# Fitting a Minibinder to a Helix-Turn-Helix Regulator

Let's begin with the surface our binder covers: a largely hydrophobic patch of helix and loop, edged with charges and running out to the C-terminal tail. It belongs to a helix-turn-helix transcriptional regulator from Chryseobacterium, possibly one domain of it. Every structure and effect here is a model's prediction, untested by experiment.

The target: MDKVSRNRGRQLTLVRQIRVLSKTELSKKVSGLKSSDLTQFENGFKYIPEEKQKEIMKVLDWPFEFLDKRHSVEFLI

The starting binder, 85 residues long: MSIRELYKRILRLVDIIQSEAETKGLNLSSFRSEKNLKVLERKLREAENSKDKEERKEAEKQLKEAYKAVKKLLKSFYRFIERLQ

Backbone model:
């Protein structure tokens, strides 16, 4: 898994925790998503299709672009 | 520190991040949402008042995780600001 994919996993953990959702709670809100998929994605072990990542970020009510902000500081804010 | 004090600290950090972003003309409108604030309050009530011990422990864990996450975001924000200056 490349550096960009690992960063998105870590950023997802951050947003999910700010929104006070467990992986189980979040997976129940997104069709076809298992909590094990989130665990592996957040730890950088498994890829989730980008369209599914966008769906997850809609549920979290957070701009999708934030997942890539490790290398761009303008949106961390 | 009590869980209620932790909750108040989360709210204060959220306000600081939102205020600092607005001062810099940055769009963080999604960050502070009414839905998220209601979830935080519900978790506080669960942590303080639930009759189920495991529910109290889980709510407390989630609030502690949220506090750490908001602190990380604030640190990242200040590092960004330092580089702009």
């Amino acid at each position: 898994m490349d550096k960009v994919s690992r960063n998105r996993g870590r950023q997802l953990t951050l947003v999910r925790q700010i929104r006070v959702l467990s992986k189980t709670e979040l997976s129940k809100k997104v069709s076809g998503l298992k909590s094990s998929d989130l665990t592996q994605f957040e730890n950088g072990f498994k890829y989730i299709p980008e369209e599914k990542q966008k769906e997850i970020m809609k549920v979290l009510d957070w701009p999708f672009e934030f997942l890539d902000k490790r290398h761009s500081v303008e949106f961390l804010i | 520190m009590s869980i209620r004090e932790l909750y108040k600290r989360i709210l204060r950090l959220v306000d600081i991040i939102q205020s600092e972003a607005e001062t810099k003309g940055l769009n963080l409108s999604s960050f502070r949402s009414e839905k998220n604030l209601k979830v935080l309050e519900r978790k506080l009530r669960e942590a303080e008042n639930s009759k189920d011990k495991e529910e109290r422990k889980e709510a407390e864990k989630q609030l502690k995780e949220a506090y750490k996450a908001v602190k990380k975001l604030l640190k990242s924000f200040y590092r960004f600001i330092e580089r702009l200056q």

Each step makes replacements in the running best and is compared with it.

## 1. Q62Y

Q62Y is predicted to be very harmful, so we keep the starting design. This helix 3 glutamine hydrogen-bonds to target E25. The tyrosine variant has no reliable placement; perhaps the ring is too bulky here.

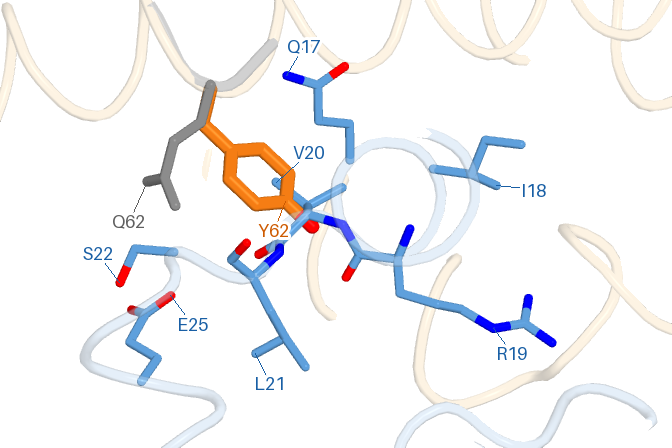
Q62Y overlaid on the earlier pose near target V20, S22 and E25, with the old side chain gray, the new orange and target residues blue. Throughout, dashed lines are the polar contacts of just the one model drawn; the description keeps to bonds found in a majority of the models.

## 2. L26I/K43E/Q62H/F80W

L26I/K43E/Q62H/F80W underperforms badly in silico and is dropped. Binder L26 and F80 originally lie against the target's tail, while K43 and Q62 engage target E25. The model cannot place the variant convincingly. Turning a salt bridge into a pair of acids is a plausible cause, though any of the replacements could contribute.

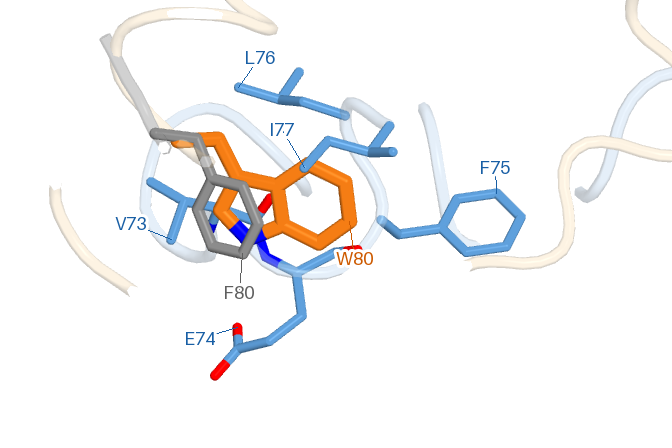
F80W overlaid on the earlier pose beside target V73, E74 and I77.

## 3. N27F/N36Q

With N27F/N36Q, the modelled interaction gets stronger, and we have a new running best. In the binder's loop, phenylalanine settles against target I77, which asparagine only grazed. On helix 2, the longer glutamine preserves hydrogen bonds to the target's I18 backbone and R19, and now leans on I18. Either added contact could explain the gain.

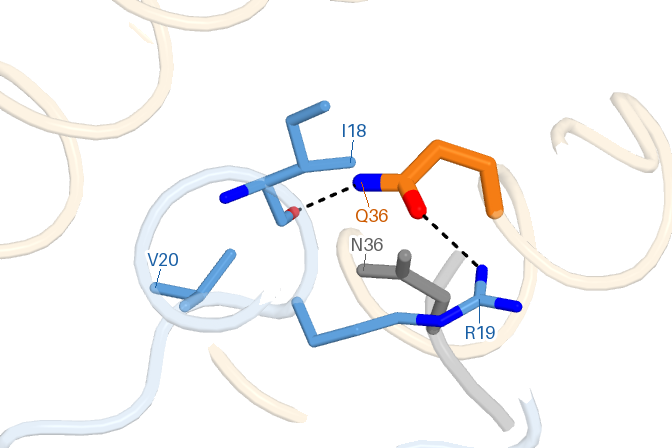
N36Q with target I18, R19 and V20.

## 4. L28I

L28I is predicted to be harmless, but brings no gain and is set aside. This loop position trades target F75 for neighboring L76, apparently an even exchange of hydrophobic partners.

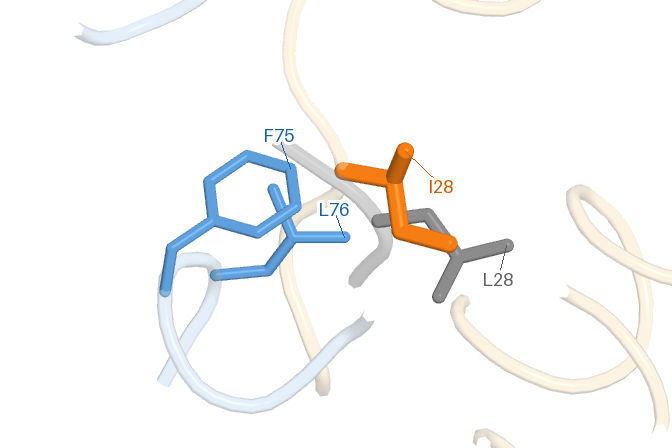
L28I beside target F75 and L76.

## 5. F31M/K35R

The modelled interaction weakens with F31M/K35R, so we leave this helix 2 pair behind. Methionine retains phenylalanine's partners, target I18 and W62. Arginine gives up lysine's salt bridge with target D61 for a hydrogen bond to the target's V59 backbone. That exchange may be costly, but it isn't tested alone.

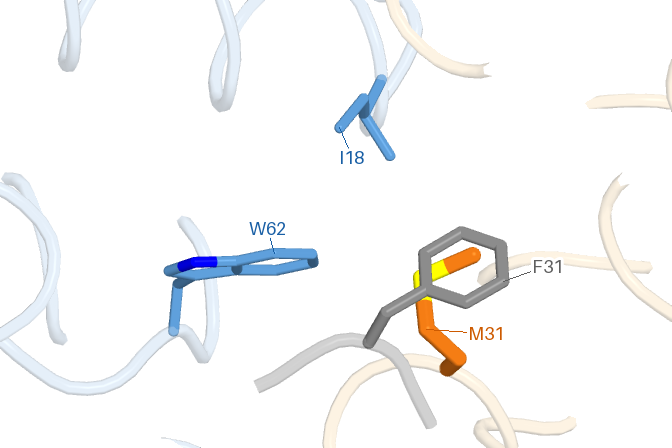
F31M against target I18 and W62.

## 6. Q36M/E65Y

Q36M/E65Y underperforms in silico and goes no further. Methionine still touches target I18, but cannot reproduce glutamine's hydrogen bonds. On helix 3, tyrosine rests against target Q17 as glutamate did. Contacts shift elsewhere too, but the missing hydrogen bonds are the likelier explanation.

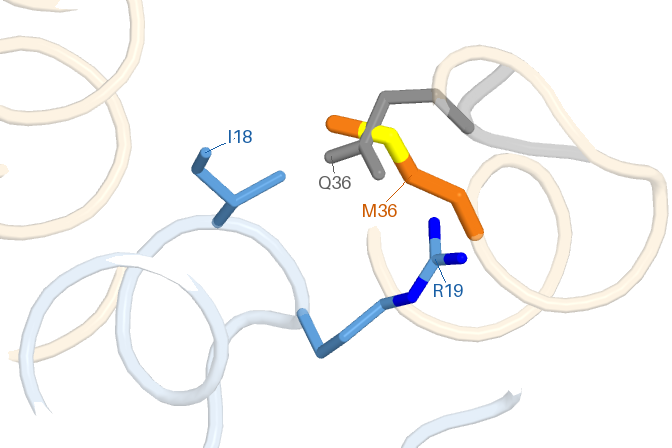
Q36M beside target I18 and R19.

## 7. R32K/E58D

R32K/E58D leaves the modelled interaction essentially unchanged, and we pass over it. Neither basic side chain at position 32 engages the target consistently, and shortening the acid at 58 removes only a faint contact with target S22.

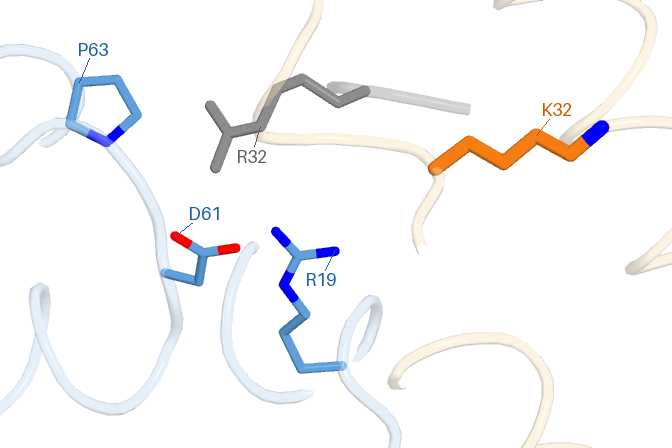
R32K near target R19, D61 and P63.

## 8. F27Y/L28P/K35S/E65S

F27Y/L28P/K35S/E65S is predicted to be harmful and is discarded. Tyrosine loses phenylalanine's contact with target I77, and serine 35 loses the salt bridge to target D61. Proline and serine 65 keep their respective target partners, F75 and Q17. This is another decline accompanying loss of that salt bridge, which is suggestive without isolating it.

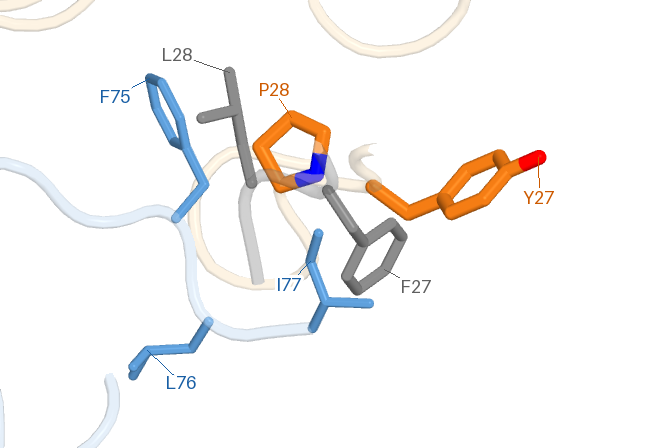
L28P and F27Y beside target F75, L76 and I77.

## 9. K72R

K72R performs about as well in silico, so lysine stays. Its side chain on helix 3 lies along target L14, which arginine merely brushes. The looser contact seems to cost little.

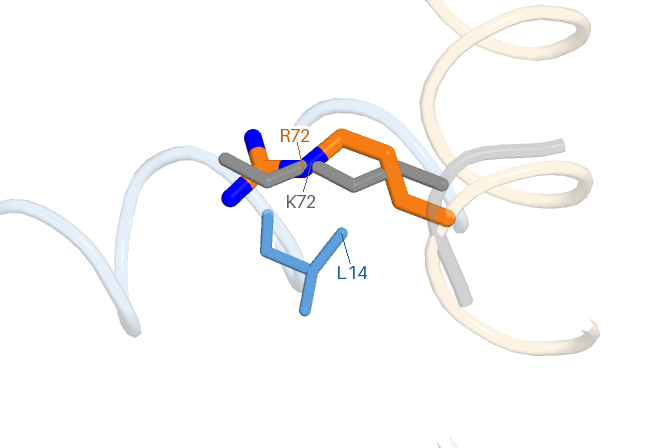
K72R next to target L14.

## 10. F31S/K43H

With F31S/K43H, the modelled interaction gets much weaker, and the running best stands. No dependable pose emerges. Serine removes the ring that met target I18 and W62, while histidine, shorter than lysine and mostly uncharged, is poorly suited to bridging to target E25. Either loss could matter.

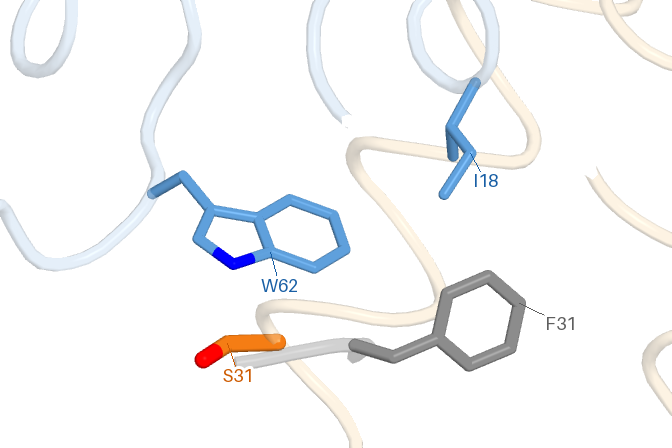
F31S overlaid on the earlier pose at target I18 and W62.

## 11. F27I/V39Y

F27I/V39Y is predicted to be neutral and isn't retained. Isoleucine lets go of target I77, and tyrosine on helix 2 gives up valine's close fit against target R19 and V20. Meanwhile, binder Q62 and A66 pick up target S22 and V20, respectively, which may compensate.

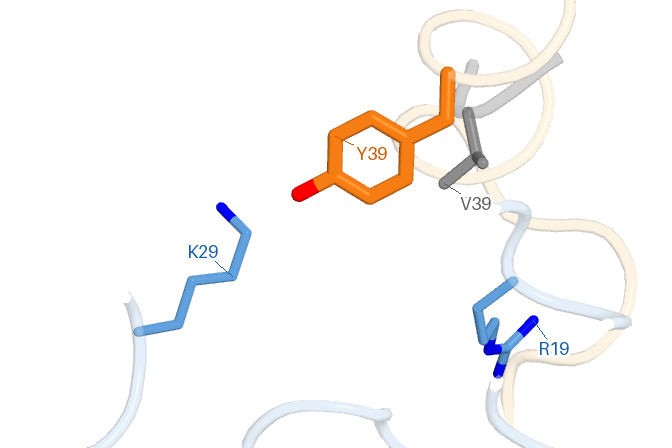
V39Y near target R19 and K29, with the old binder overlaid on the new pose.

## 12. F27Y/S29L

The modelled interaction holds steady with F27Y/S29L, and we keep the running best. Tyrosine again leaves target I77. Leucine, in the same loop, reaches target W62 and L76, where serine only skimmed the tail. One hydrophobic contact may be substituting for another.

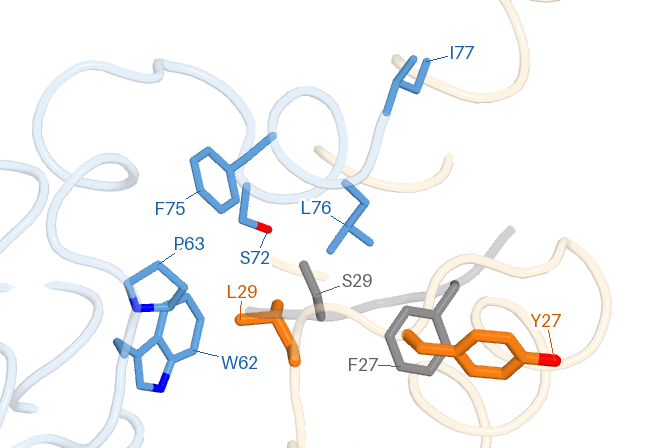
S29L and F27Y near target W62, L76 and I77.

## 13. R32F

R32F is predicted to be harmless, though it earns no place. The ring reaches target I18, whereas arginine had no regular partner, and helix 3 gains contacts with the tail. But binder F31 loses its contact with I18, and Q36 its hydrogen bond there, so gains and losses plausibly cancel.

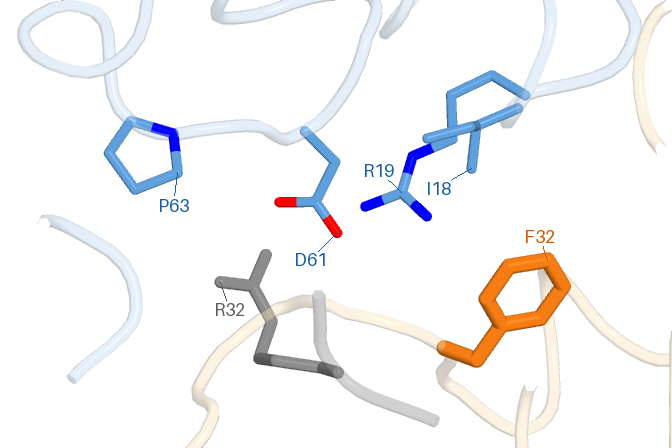
R32F among target I18, R19, D61 and P63.

## 14. Q36A

Q36A underperforms in silico, so glutamine remains. Alanine touches target R19 but loses both the hydrogen bonding and the contact with target I18. This time the replacement stands alone. Together with the methionine variant, it suggests that this position needs a polar group that can reach the target's backbone.

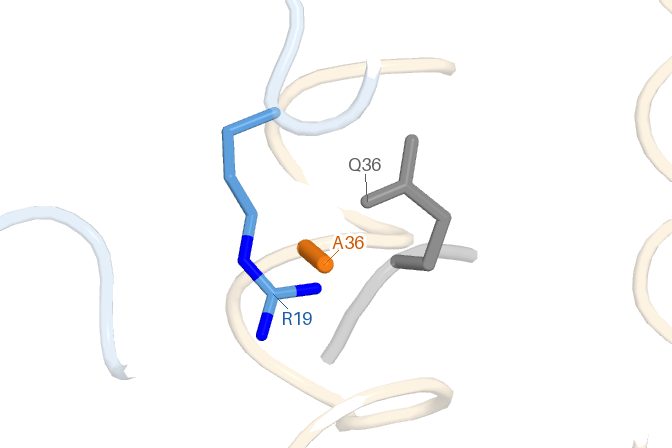
Q36A beside target R19, with the old binder overlaid on the new pose.

## 15. S76M

S76M outperforms the running best in silico and takes its place. Serine on helix 3 had no lasting contact; methionine extends to target F66, S72 and V73. The gain belongs to this replacement alone, probably because a long, flexible, nonpolar side chain fills unused space.

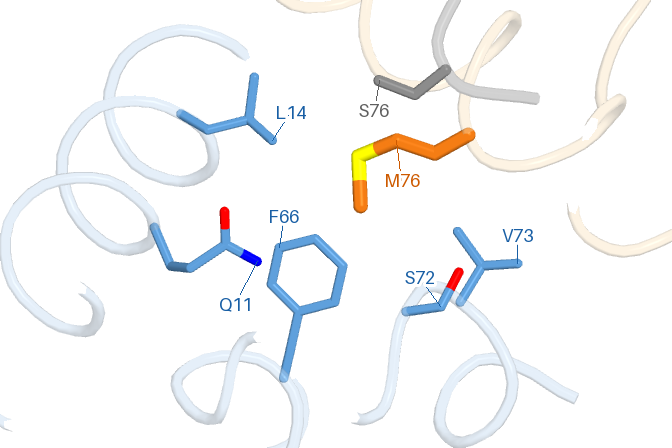
S76M among target L14, F66, S72 and V73.

## 16. Q62G/E65Q/K72E/F80Y

Q62G/E65Q/K72E/F80Y makes little difference to the modelled interaction and is not adopted. Positions 65, 72 and 80 keep their target partners, even with the charge reversed at 72. Glycine forfeits the hydrogen bond to target E25. That bond therefore looks dispensable, which points to bulk as tyrosine's problem in step 1.

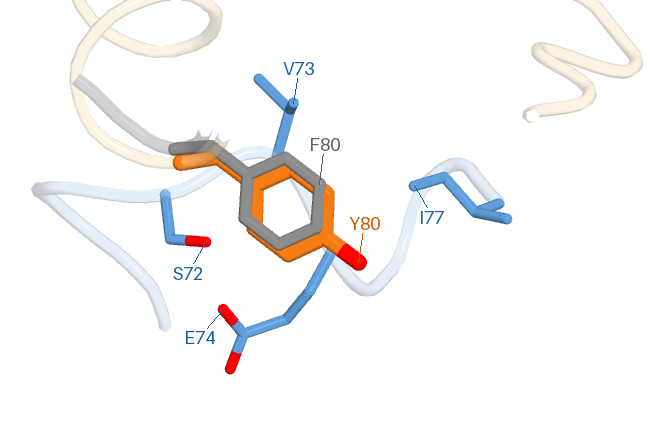
F80Y beside target V73, E74 and I77.

## 17. F31Q/K38A/E58D/E65N

F31Q/K38A/E58D/E65N is predicted to be helpful and becomes the running best. The local contacts don't explain why: glutamine 31 abandons target W62, position 38 stays out of contact, aspartate 58 sits near the like-charged target E25, and asparagine 65 keeps target Q17.

Elsewhere, however, binder R32 forms a salt bridge with target D61, and binder V14 and Q36 meet target I77, while binder S30 and Q62 lose hydrogen bonds. This rearrangement may be responsible, though we cannot credit any one replacement. Evidently the ring at 31 is not essential.

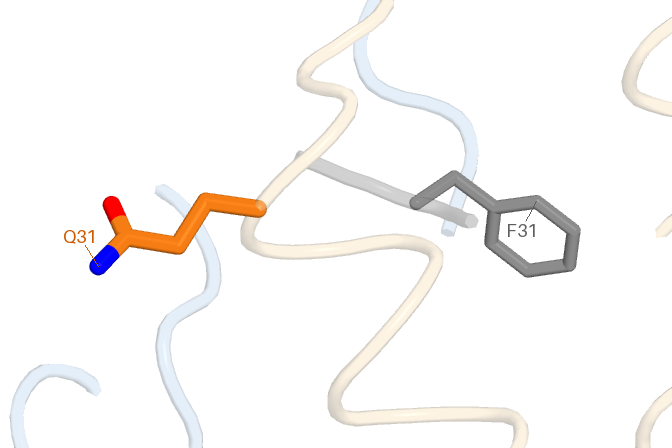
F31Q with the old binder overlaid on the new pose and no target residue close enough to draw.

## 18. L26I

L26I scarcely changes the modelled interaction, so we keep leucine. Isoleucine exchanges a glancing contact with target L76 for a closer one with target V73. As at position 28, this loop seems to tolerate either isomer.

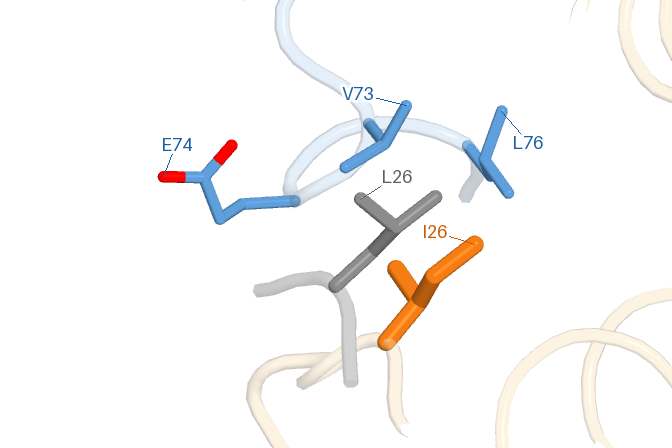
L26I near target V73, E74 and L76.

## 19. I17S/F27V/D58E/L73F

With I17S/F27V/D58E/L73F, the modelled interaction gets weaker, and we discard the variant. Serine on helix 1 loses target L76, valine loses a faint touch on the tail, and glutamate 58 grazes target S22. Phenylalanine 73 keeps target I18 and W62 and adds F66 and F75, but releases I77, as does binder V14. A looser hold on the target's last residues may outweigh the additions.

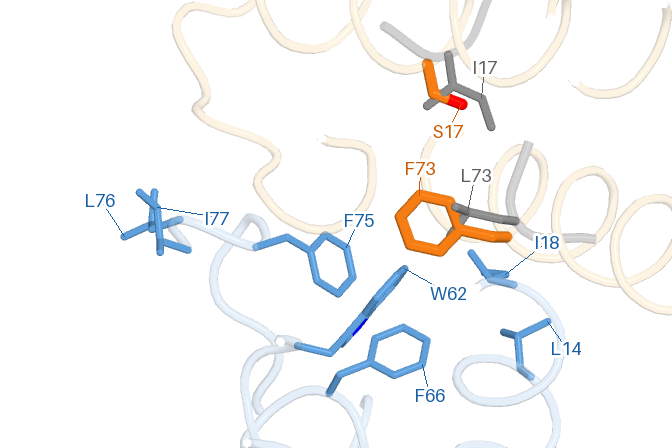
L73F and I17S among target I18, W62, F66, L76 and I77.

## What this target wants

The best design comes from step 17 and carries N27F/F31Q/N36Q/K38A/E58D/E65N/S76M. It far outperforms the start in silico, with a confidently predicted interface.

Its sequence: MSIRELYKRILRLVDIIQSEAETKGLFLSSQRSEKQLAVLERKLREAENSKDKEERKDAEKQLKNAYKAVKKLLKMFYRFIERLQ

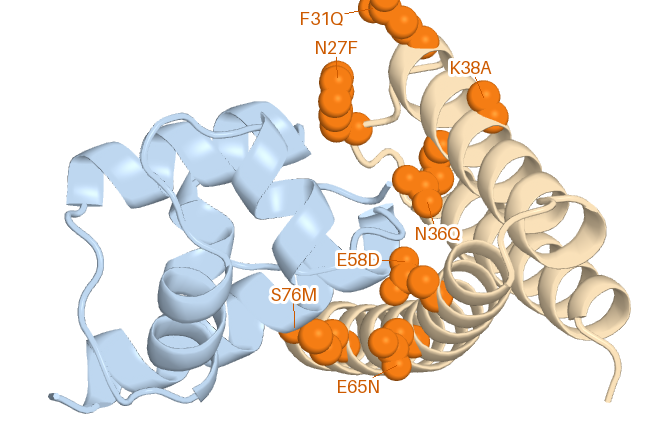
The final complex, with the target pale blue, the binder pale orange and side chains changed from the start as orange spheres.

The predictions favor broad hydrophobic coverage. Binder M76 offers the clearest lesson: a long nonpolar side chain, finally resting against target L14 and F66. Binder L73 covers target I18 and W62, while binder V39, L40 and A66 surround target V20. Binder V14, I17 and F77 hold the tail at target L76 and I77.

They also favor a few well-placed polar groups, especially glutamine at 36, hydrogen-bonding to the target's I18 backbone and R19. Binder K43 and R32 supply positive charges opposite target E25 and D61, although the value of these salt bridges is never isolated.

Finally, the predictions argue against a nonpolar side chain at 36, a bulky ring at 62 and, more tentatively, losing the charge at 43 or the contacts with the tail. Conservative changes at 26, 28 and 72 appear tolerated, but offer little.